The surface this nanobody covers is mostly helical, with a hydrophobic patch lying beside charged side chains and loops at its edges. It belongs to a putative Fis-like DNA-binding protein from Gammaproteobacteria.

Target sequence: MDRAVRHYFAQLQGEQPSQVYDMVLAEMEKPLLSVVLEYTRGNQTRAAEILGLNRGTLRKKLKAHGLMSE

Starting nanobody: QVQLVESGGGLVQAGGSLRLSCAASGRTSSILLMGWFRQAPGKEREFVAAILLFLGTTYYADSVKGRFTISRDNAKNTVYLQMNSLKPEDTAVYYCAASRTYIGRLRRGNADYWGQGTQVTVSS

Predicted structure:
């Protein structure tokens, strides 16, 4: 992660970085959500508890990553 | 600004394959993700696939999973859509899209930049 983020900043060539938090977070979120859903066999209430998220936040993230129907 | 140029469309028989390319130019370092949409005549434009440019996490519409593969070459600012096992239902104009924002917006059809489109026709 450190090396990848340093590379990103090194390649900007004077352009302004933006949305860097979400850029990095999205790469981690999809595999994390996927594994926890598998662990709970699709039980979103249980997955939310494990992740430390409220159900509304979890559902929004699942839809964004294509892990549940919109 | 960013310009997106698609190529690789054409006519192919069912069961065949095509590879689409989308080259990005301009201020490309602000682009966080790129993807593909398609629009068949009389239908709304639909999401096909996307890739996050930072580490390459991919997303696919259910209708293309297992048949289509999105990939990237960051050195060339180019993404590819390898389309295998093509069906007549895949016939559409395919659009490259790019976004400076979160994947959720792109999946809902909101992109900052769009290409001109390339026609893919799959005959039976």
């Amino acid at each position: 992660m450190d090396r990848a983020v340093r590379h990103y900043f090194a390649q900007l060539q004077g352009e302004q970085p933006s949305q860097v938090y979400d850029m990095v977070l999205a790469e981690m979120e999809k595999p994390l959500l996927s594994v926890v859903l598998e662990y709970t066999r699709g039980n979103q209430t249980r997955a939310a508890e494990i992740l430390g998220l409220n159900r509304g936040t979890l559902r929004k993230k699942l839809k964004a990553h294509g892990l549940m129907s919109e | 600004q960013v310009q997106l140029v698609e190529s690789g469309g054409g006519l192919v028989q069912a069961g065949g394959s095509l590879r689409l390319s989308c080259a990005a130019s301009g201020r490309t370092s602000s682009i966080l993700l790129m993807g593909w949409f398609r629009q068949a005549p009389g239908k709304e434009r639909e999401f096909v696939a996307a890739i996050l440019l930072f580490l390459g996490t991919t997303y696919y519409a259910d209708s293309v999973k297992g048949r289509f593969t999105i990939s990237r070459d960051n050195a060339k600012n180019t993404v590819y859509l390898q389309m295998n096992s093509l069906k007549p239902e895949d016939t559409a104009v395919y659009y490259c899209a790019a976004s400076r924002t979160y994947i959720g917006r792109l999946r809902r059809g909101n992109a900052d930049y769009w290409g001109q489109g390339t026609q893919v026709t799959v005959s039976s």

Numbering runs sequentially along each chain, without an antibody scheme, and residues are the binder's unless marked as the target's. At the start, Phe54 in CDR2 rests on the hydrophobic patch while its neighbours hydrogen-bond to target Glu27, Lys30 and His65. CDR1 reaches target Glu15, Gln19 and Met23, and CDR3 contributes Tyr102.

Each round mutates the best design so far, called the reference. All structures, and all gains or losses in binding, are computational estimates rather than measurements.

Problem 1. Should Ser29Ala, Phe54Val and Leu55Met together be considered a gain-of-binding variant?

Solution. No, predicted binding falls sharply, and the starting design remains the reference. The variant has no reliable pose. Alanine lacks the hydroxyl that Ser29 offers target Glu15, and valine probably fills less of the patch around target Ala4, Val5, Met23 and Val24, though neither effect is isolated.

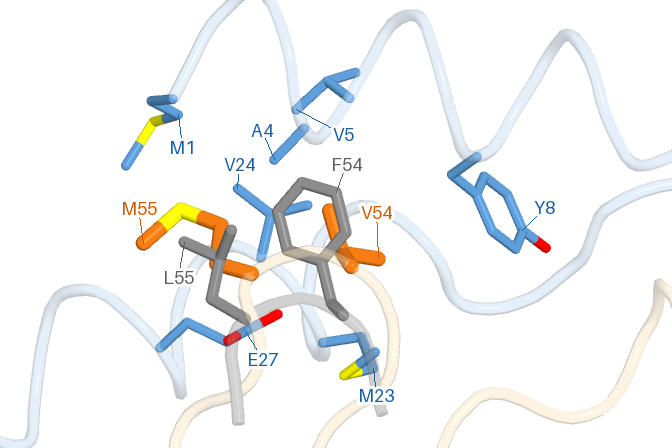
Phe54Val and Leu55Met near target Val5, Met23 and Glu27, with old side chains gray, new ones orange and target residues blue. Dashes in these pictures mark polar contacts in a single prediction; the text follows the consensus of the predictions, so the two can differ.

Problem 2. Do Arg105Gly, Leu106Ile and Arg107His reduce binding to the target?

Solution. No, they increase predicted binding, and this variant becomes the reference. Where Leu106 has no steady contact, Ile106 forms a backbone-to-backbone hydrogen bond with target Ala64. His107 settles against target Gly66, which the arginine only brushes, and Leu32 and Tyr102 gain contact with target Asp22. Shedding two long arginines may let CDR3 lie closer.

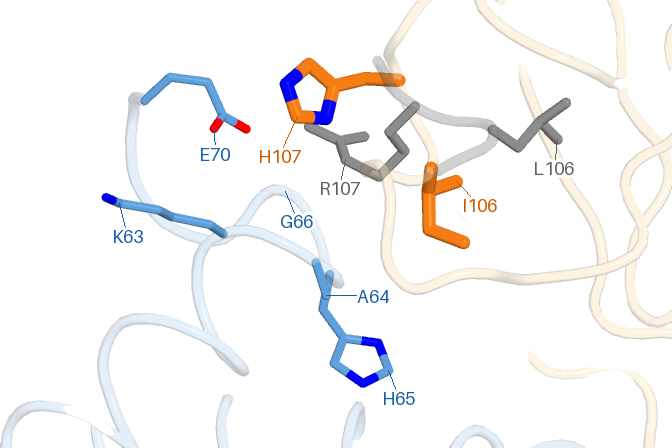
Arg107His and Leu106Ile beside target Lys63, Ala64, His65 and Gly66.

Problem 3. Are Leu53Lys, Arg100Leu and Ala111Ile a help, a hindrance or neither for binding?

Solution. A hindrance, by prediction, so the reference stays. Before and after, position 53 grazes target Glu27, position 100 grazes target Gln19, and position 111 has no stable partner. The effect may be indirect: Leu32 and Tyr102 leave target Asp22, and Tyr102 trades its hydrogen bond with target Glu29 for bonds to target Ala64 and His65.

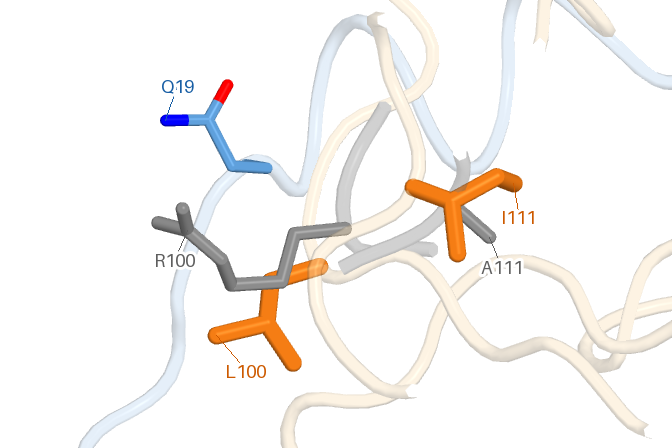
Arg100Leu and Ala111Ile, shown with target Gln19.

Problem 4. Can Leu32Asn, Leu52Ile, Arg108Pro and Asp112Asn be regarded as beneficial for engaging the target?

Solution. No, they are predicted to be detrimental and are dropped. Asn32 keeps target Met23 but exchanges packing against target Gln19 and Asp22 for a hydrogen bond to the backbone of target Ser18. Ile52 preserves the leucine's contacts. Proline removes the salt bridge from Arg108 to target Glu70, and Tyr102 loses contacts too, so a disturbed CDR3 may contribute.

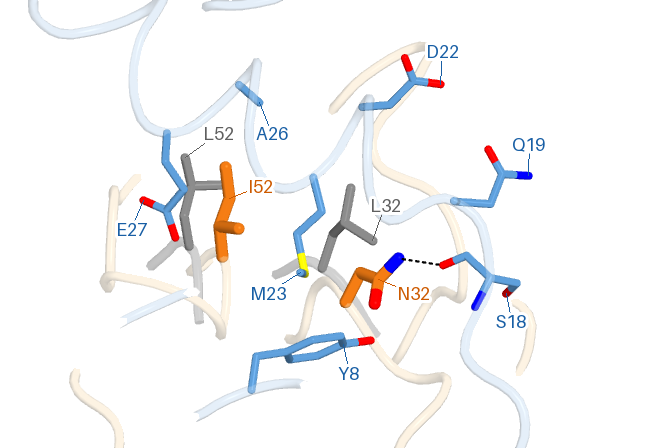
Leu32Asn and Leu52Ile near target Ser18, Met23, Ala26 and Glu27.

Problem 5. What is the verdict on Arg27Leu, Leu32Gly and Tyr59Trp: tighter, looser or the same binding?

Solution. Looser, as modelled, and the reference stands. Leu27 and Gly32 make no lasting contact. Trp59 still lies against target Lys30, but replaces the tyrosine's packing and hydrogen bond with target His65 by a bond to that residue's backbone. The larger ring may suit this spot less well.

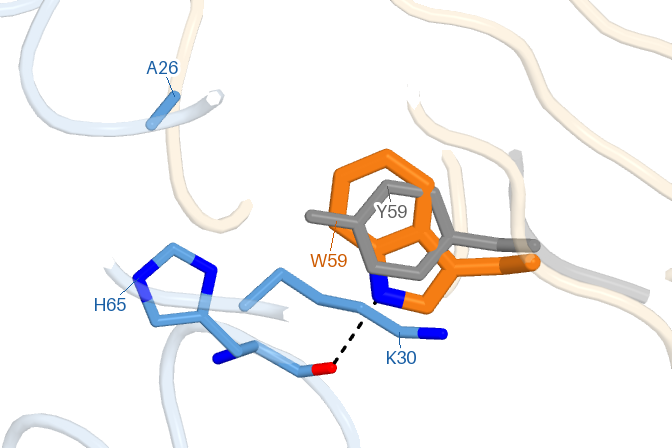
Tyr59Trp beside target Ala26, Lys30 and His65.

Problem 6. How do Leu32Tyr, Phe54Tyr and Tyr102Thr look for binding?

Solution. Poor: predicted binding deteriorates greatly, and none is kept. With no dependable pose, only the old contacts offer clues. Tyr54 would bring a hydroxyl into a largely nonpolar patch, and threonine is probably too short to span target Asp22, Ala26, Ala64 and His65 as Tyr102 does.

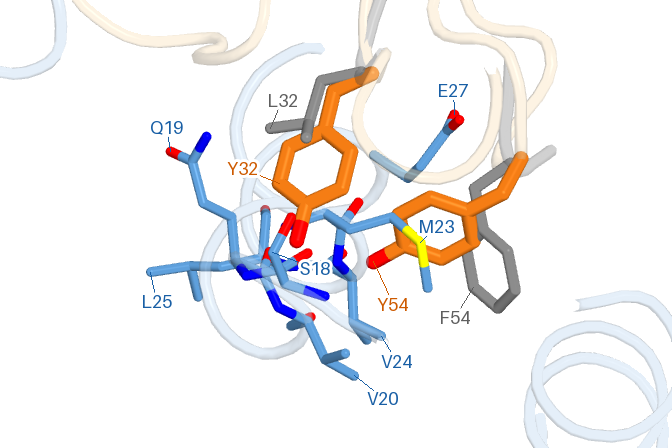
Phe54Tyr and Leu32Tyr, laid onto the reference pose, near target Gln19, Met23, Val24 and Glu27.

Problem 7. Should Leu55Phe, Thr58Ser and Gly105Ser count as a gain-of-binding combination?

Solution. No, it loses much of its computed binding, leaving the reference unchanged. In the reference, the backbones of Leu55 and Thr58 hydrogen-bond to target Glu27 and Lys30, respectively. The new residues could in principle do likewise, so these contacts do not explain why the variant cannot be placed reliably.

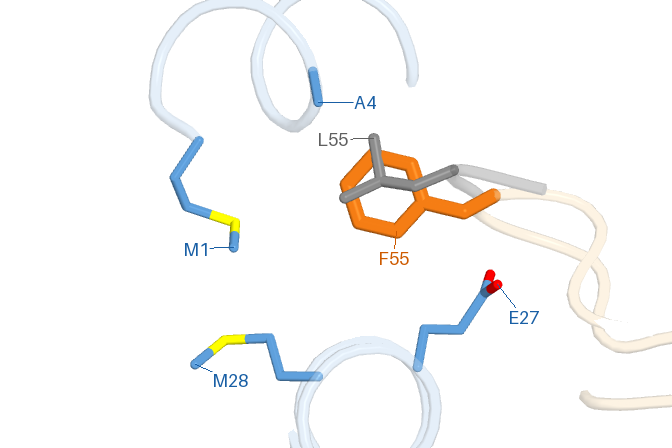
Leu55Phe near target Met1, Ala4, Glu27 and Met28.

Problem 8. Do Phe54Trp, Thr58Ser and Ile106Leu reduce binding to the target?

Solution. Yes, they reduce predicted binding and are set aside. Trp54 retains the phenylalanine's contacts and adds target Tyr8, while Ser58 keeps the backbone bond to target Lys30. The cost may lie elsewhere: position 106 loses its backbone bond to target Ala64, Ser29 loses a hydrogen bond to target Glu15, and Leu32 leaves target Asp22.

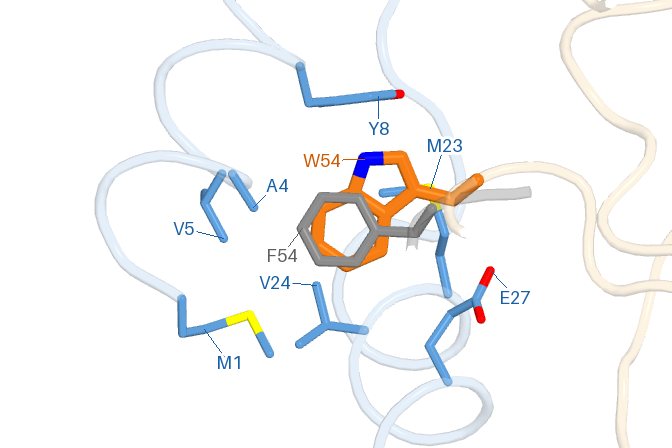
Phe54Trp among target Ala4, Val5, Tyr8, Met23 and Val24.

Problem 9. What is your verdict on Ser29Ile, Leu52His and His107Trp: a help, a hindrance or neither?

Solution. A large hindrance to predicted binding, so the reference holds. No trustworthy pose emerges. Isoleucine cannot reproduce the side-chain hydrogen bonds from Ser29 to target Glu15 and Gln16, histidine puts a polar ring where Leu52 meets target Ala26, and Trp107 adds bulk by target Gly66. Any of these could contribute.

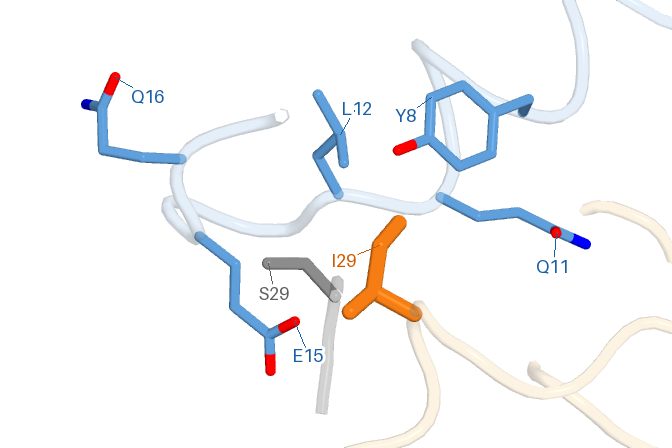
Ser29Ile near target Leu12, Glu15 and Gln16.

Problem 10. Can Thr28Leu, Leu52Arg and Tyr59His be regarded as beneficial for engagement?

Solution. No, they are computed to be severely detrimental and are discarded. The variant's placement is uncertain. Thr28 only skims target Glu15, so the likelier causes are a long, charged arginine where Leu52 fits against target Ala26 and Glu27, and a histidine with less reach than Tyr59 toward target His65.

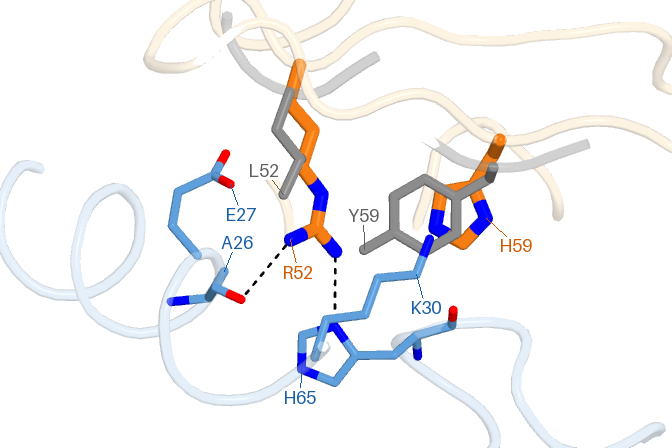
Leu52Arg and Tyr59His beside target Ala26, Glu27, Lys30 and His65.

Problem 11. Do Leu55Ala, Thr57Arg, Gly105Ser and Arg108Ile give tighter, looser or the same binding?

Solution. Far looser, by prediction, and the reference is retained. No convincing complex forms in the model. Thr57 normally holds target Glu27 through both backbone and hydroxyl while leaning on target Lys30. Arginine would remove that hydroxyl and set a positive charge near the lysine, and Ile108 cannot pair with target Glu70.

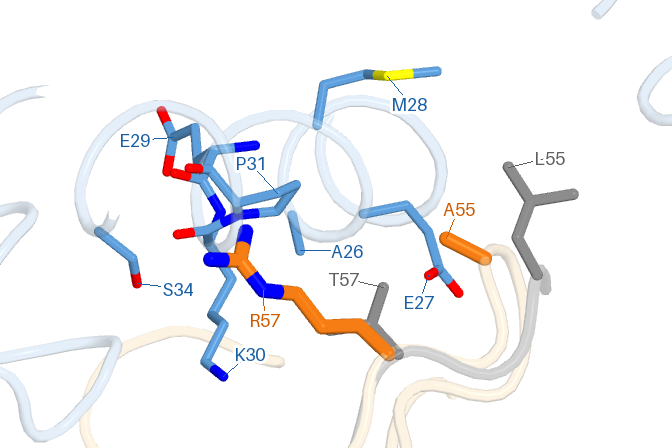
Thr57Arg and Leu55Ala, laid onto the reference pose, near target Glu27, Lys30 and Pro31.

Problem 12. How does the combination of Leu32Ala, Leu52Ile, Gly105Ile and His107Arg look for binding?

Solution. Poor, with a steep drop in predicted binding, and it goes no further. The new contacts cannot be read with confidence. Ile52 keeps its contacts in round 4, and Arg107 is present in the starting design. One possibility is that isoleucine crowds the place where Gly105 passes target Lys63 and Ala64.

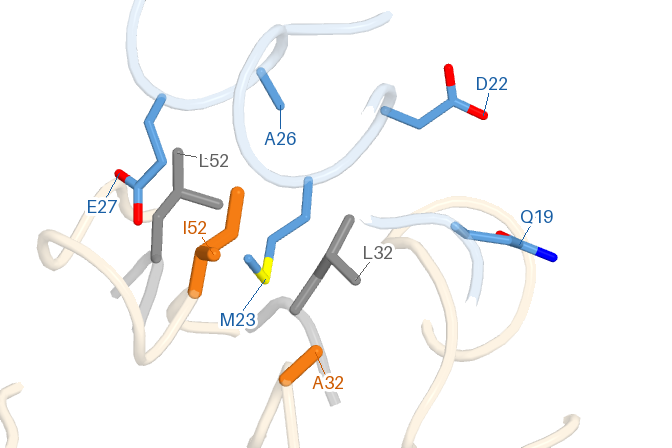
Leu52Ile and Leu32Ala near target Gln19, Met23, Ala26 and Glu27.

Problem 13. Should a design with Gly26Ser, Leu32Ile, Tyr59Leu and Tyr102Val be considered a gain-of-binding variant?

Solution. No, its expected binding is much weaker, and the reference stays. It finds no secure pose. Both tyrosines give up their rings and hydroxyls, which plausibly costs packing as well as the hydrogen bonds from Tyr59 to target His65 and from Tyr102 to target Glu29.

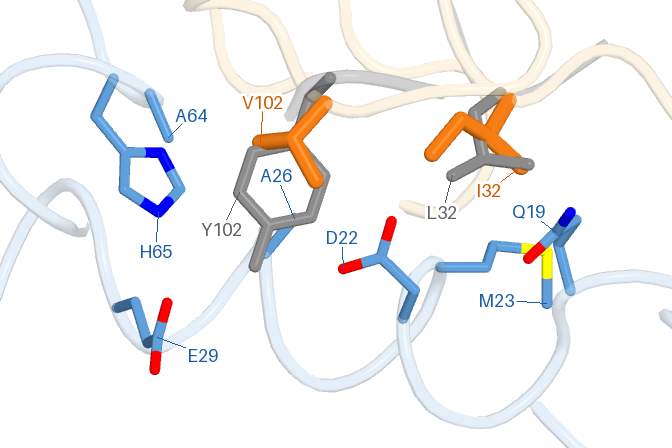
Tyr102Val and Leu32Ile near target Asp22, Ala26, Glu29 and His65.

Problem 14. Do Leu52Lys, Tyr102Phe, Ile106Phe and Arg108Lys reduce binding?

Solution. Yes, modelled binding is greatly reduced, and none carries forward. The pose is unresolved. Lysine might seem a partner for target Glu27, but Leu52 packs against that residue and target Ala26, where a charge may be hard to bury. The missing hydroxyl at 102 and the larger ring at 106 could also matter.

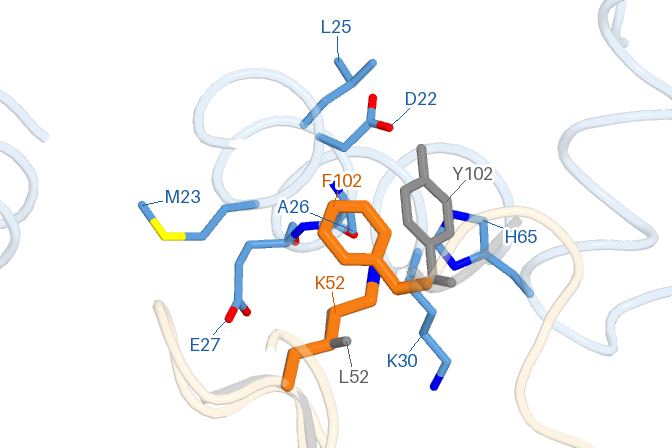
Tyr102Phe and Leu52Lys, laid onto the reference pose, near target Asp22, Ala26 and Glu27.

Problem 15. Would you call Leu55His, Thr57His, Thr58Tyr and Tyr59Glu a help, a hindrance or neither?

Solution. A major hindrance in the prediction, so the reference is unchanged. These mutations rewrite the CDR2 stretch that hydrogen-bonds to target Glu27, Lys30 and His65, and no clear binding position remains. Bulky rings in place of threonines may displace the backbone, while glutamate removes the aromatic packing of Tyr59.

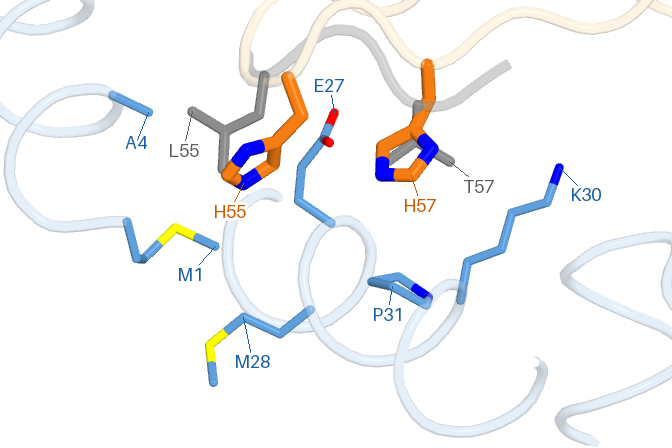
Leu55His and Thr57His near target Met1, Glu27 and Lys30.

Problem 16. Can Gly26Asp, Leu53Val, Ile103Glu and Arg108Gln be regarded as beneficial for engaging the target?

Solution. No, their computed effect is detrimental, and they are not kept. Positions 26 and 53 stay peripheral. Glu103 loses the isoleucine's light contact with target Asp22 and Ala64, perhaps repelled by the aspartate, and Gln108 gives up the salt bridge to target Glu70. The hydrogen bonds from Tyr102 to target Glu29 and from Ile106 to target Ala64 also disappear.

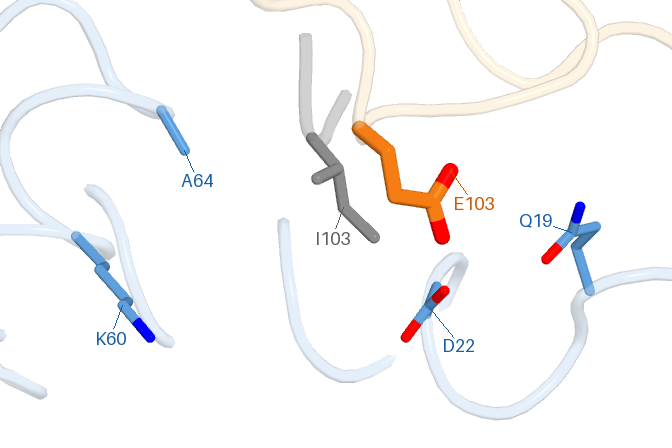
Ile103Glu near target Gln19, Asp22, Lys60 and Ala64.

Problem 17. How do Leu32Ala, Arg100Leu, Ala111Ile and Asp112Asn look for binding?

Solution. Promising: predicted binding improves greatly, and this variant becomes the reference. Ala32 gives up the leucine's packing against target Gln19, Asp22 and Met23, and Tyr102 now covers those residues, leaving target Ala26 and Glu29. The backbone of Leu100 hydrogen-bonds to target Gln19, which Arg100 only grazes. Positions 111 and 112 still lack steady contacts.

The smaller alanine may make room for CDR3. However, each of these mutations also appears in a losing round (3, 4 or 12), so none can take the credit alone.

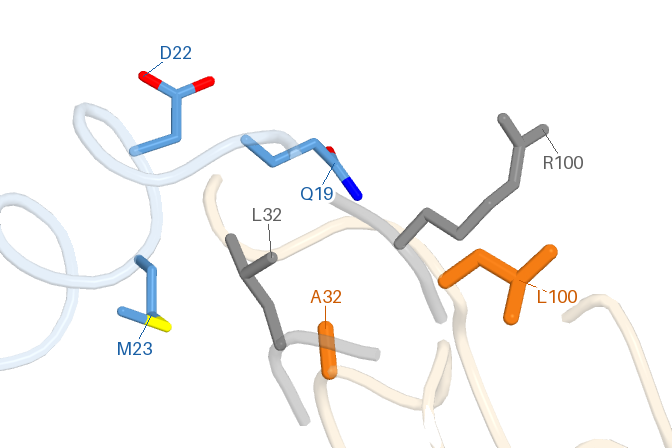
Leu32Ala and Arg100Leu beside target Gln19, Asp22 and Met23.

Problem 18. What is the verdict on Leu55Asp, Thr57Pro, Tyr59Ser and Ile106Val: tighter, looser or the same?

Solution. Much looser, as predicted, and the reference stands. No reliable pose is found. Aspartate would put a negative charge where Leu55 touches target Met1 and Glu27. Proline lacks both the backbone NH and the hydroxyl that Thr57 can offer that glutamate, and Ser59 is probably too short to reach target His65.

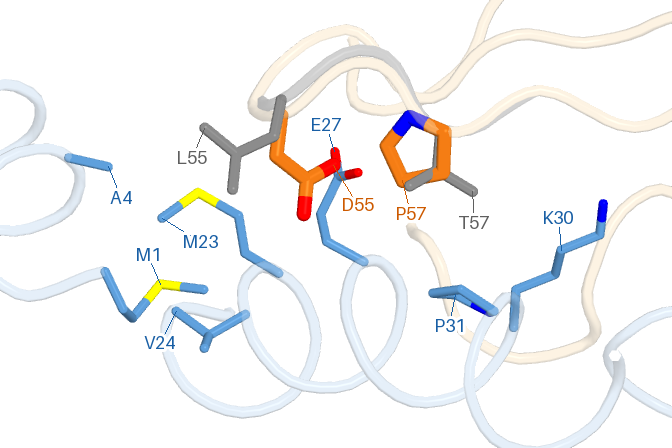
Thr57Pro and Leu55Asp, laid onto the reference pose, near target Met1, Glu27 and Lys30.

The best design is the reference from round 17, predicted to bind far better than the start, with a confidently modelled interface. It carries Arg105Gly, Leu106Ile and Arg107His from round 2, plus Leu32Ala, Arg100Leu, Ala111Ile and Asp112Asn.

Final nanobody: QVQLVESGGGLVQAGGSLRLSCAASGRTSSIALMGWFRQAPGKEREFVAAILLFLGTTYYADSVKGRFTISRDNAKNTVYLQMNSLKPEDTAVYYCAASLTYIGGIHRGNINYWGQGTQVTVSS

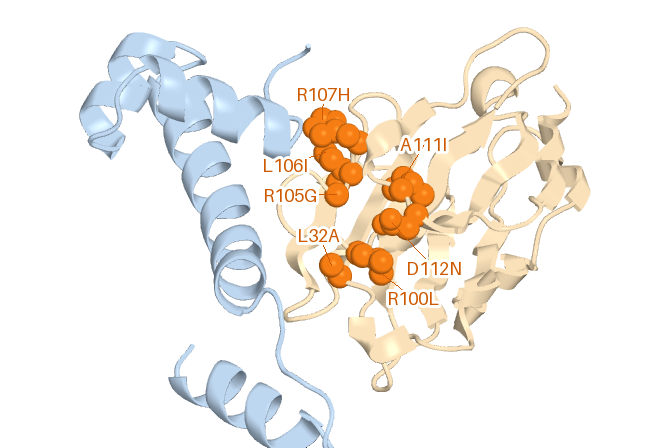
The whole final complex, with the target pale blue, the binder pale orange and side chains that differ from the start as orange spheres.

For this target, the predictions favor an intact CDR2: leucine at 52 against target Ala26, a nonpolar aromatic ring at 54 on the hydrophobic patch, and tyrosine at 59 against target Lys30 and His65. Between them, the backbone of residues 55 to 57 and the small hydroxyl-bearing side chain of Thr57 hold target Glu27, while the Thr58 backbone meets target Lys30. In CDR1, Ser29 supplies a hydroxyl for target Glu15.

They also favor a close-lying, largely uncharged CDR3 contact face, accompanied by alanine at 32 and glycine at 105. Aromatic Tyr102 covers target Gln19, Asp22 and Met23, aliphatic Ile103 meets target Asp22, Leu25 and Ala26, and Ile106 and His107 engage the target from Lys63 to His65. The bond from Tyr102 to target Glu29 appears dispensable.

Because mutations always come in groups, the cautions are inferences. The predictions lean against charged or polar residues at 52, a small or hydroxyl-bearing residue at 54, acids at 55 or 103, bulk or proline at 57, and replacement of either Tyr59 or Tyr102.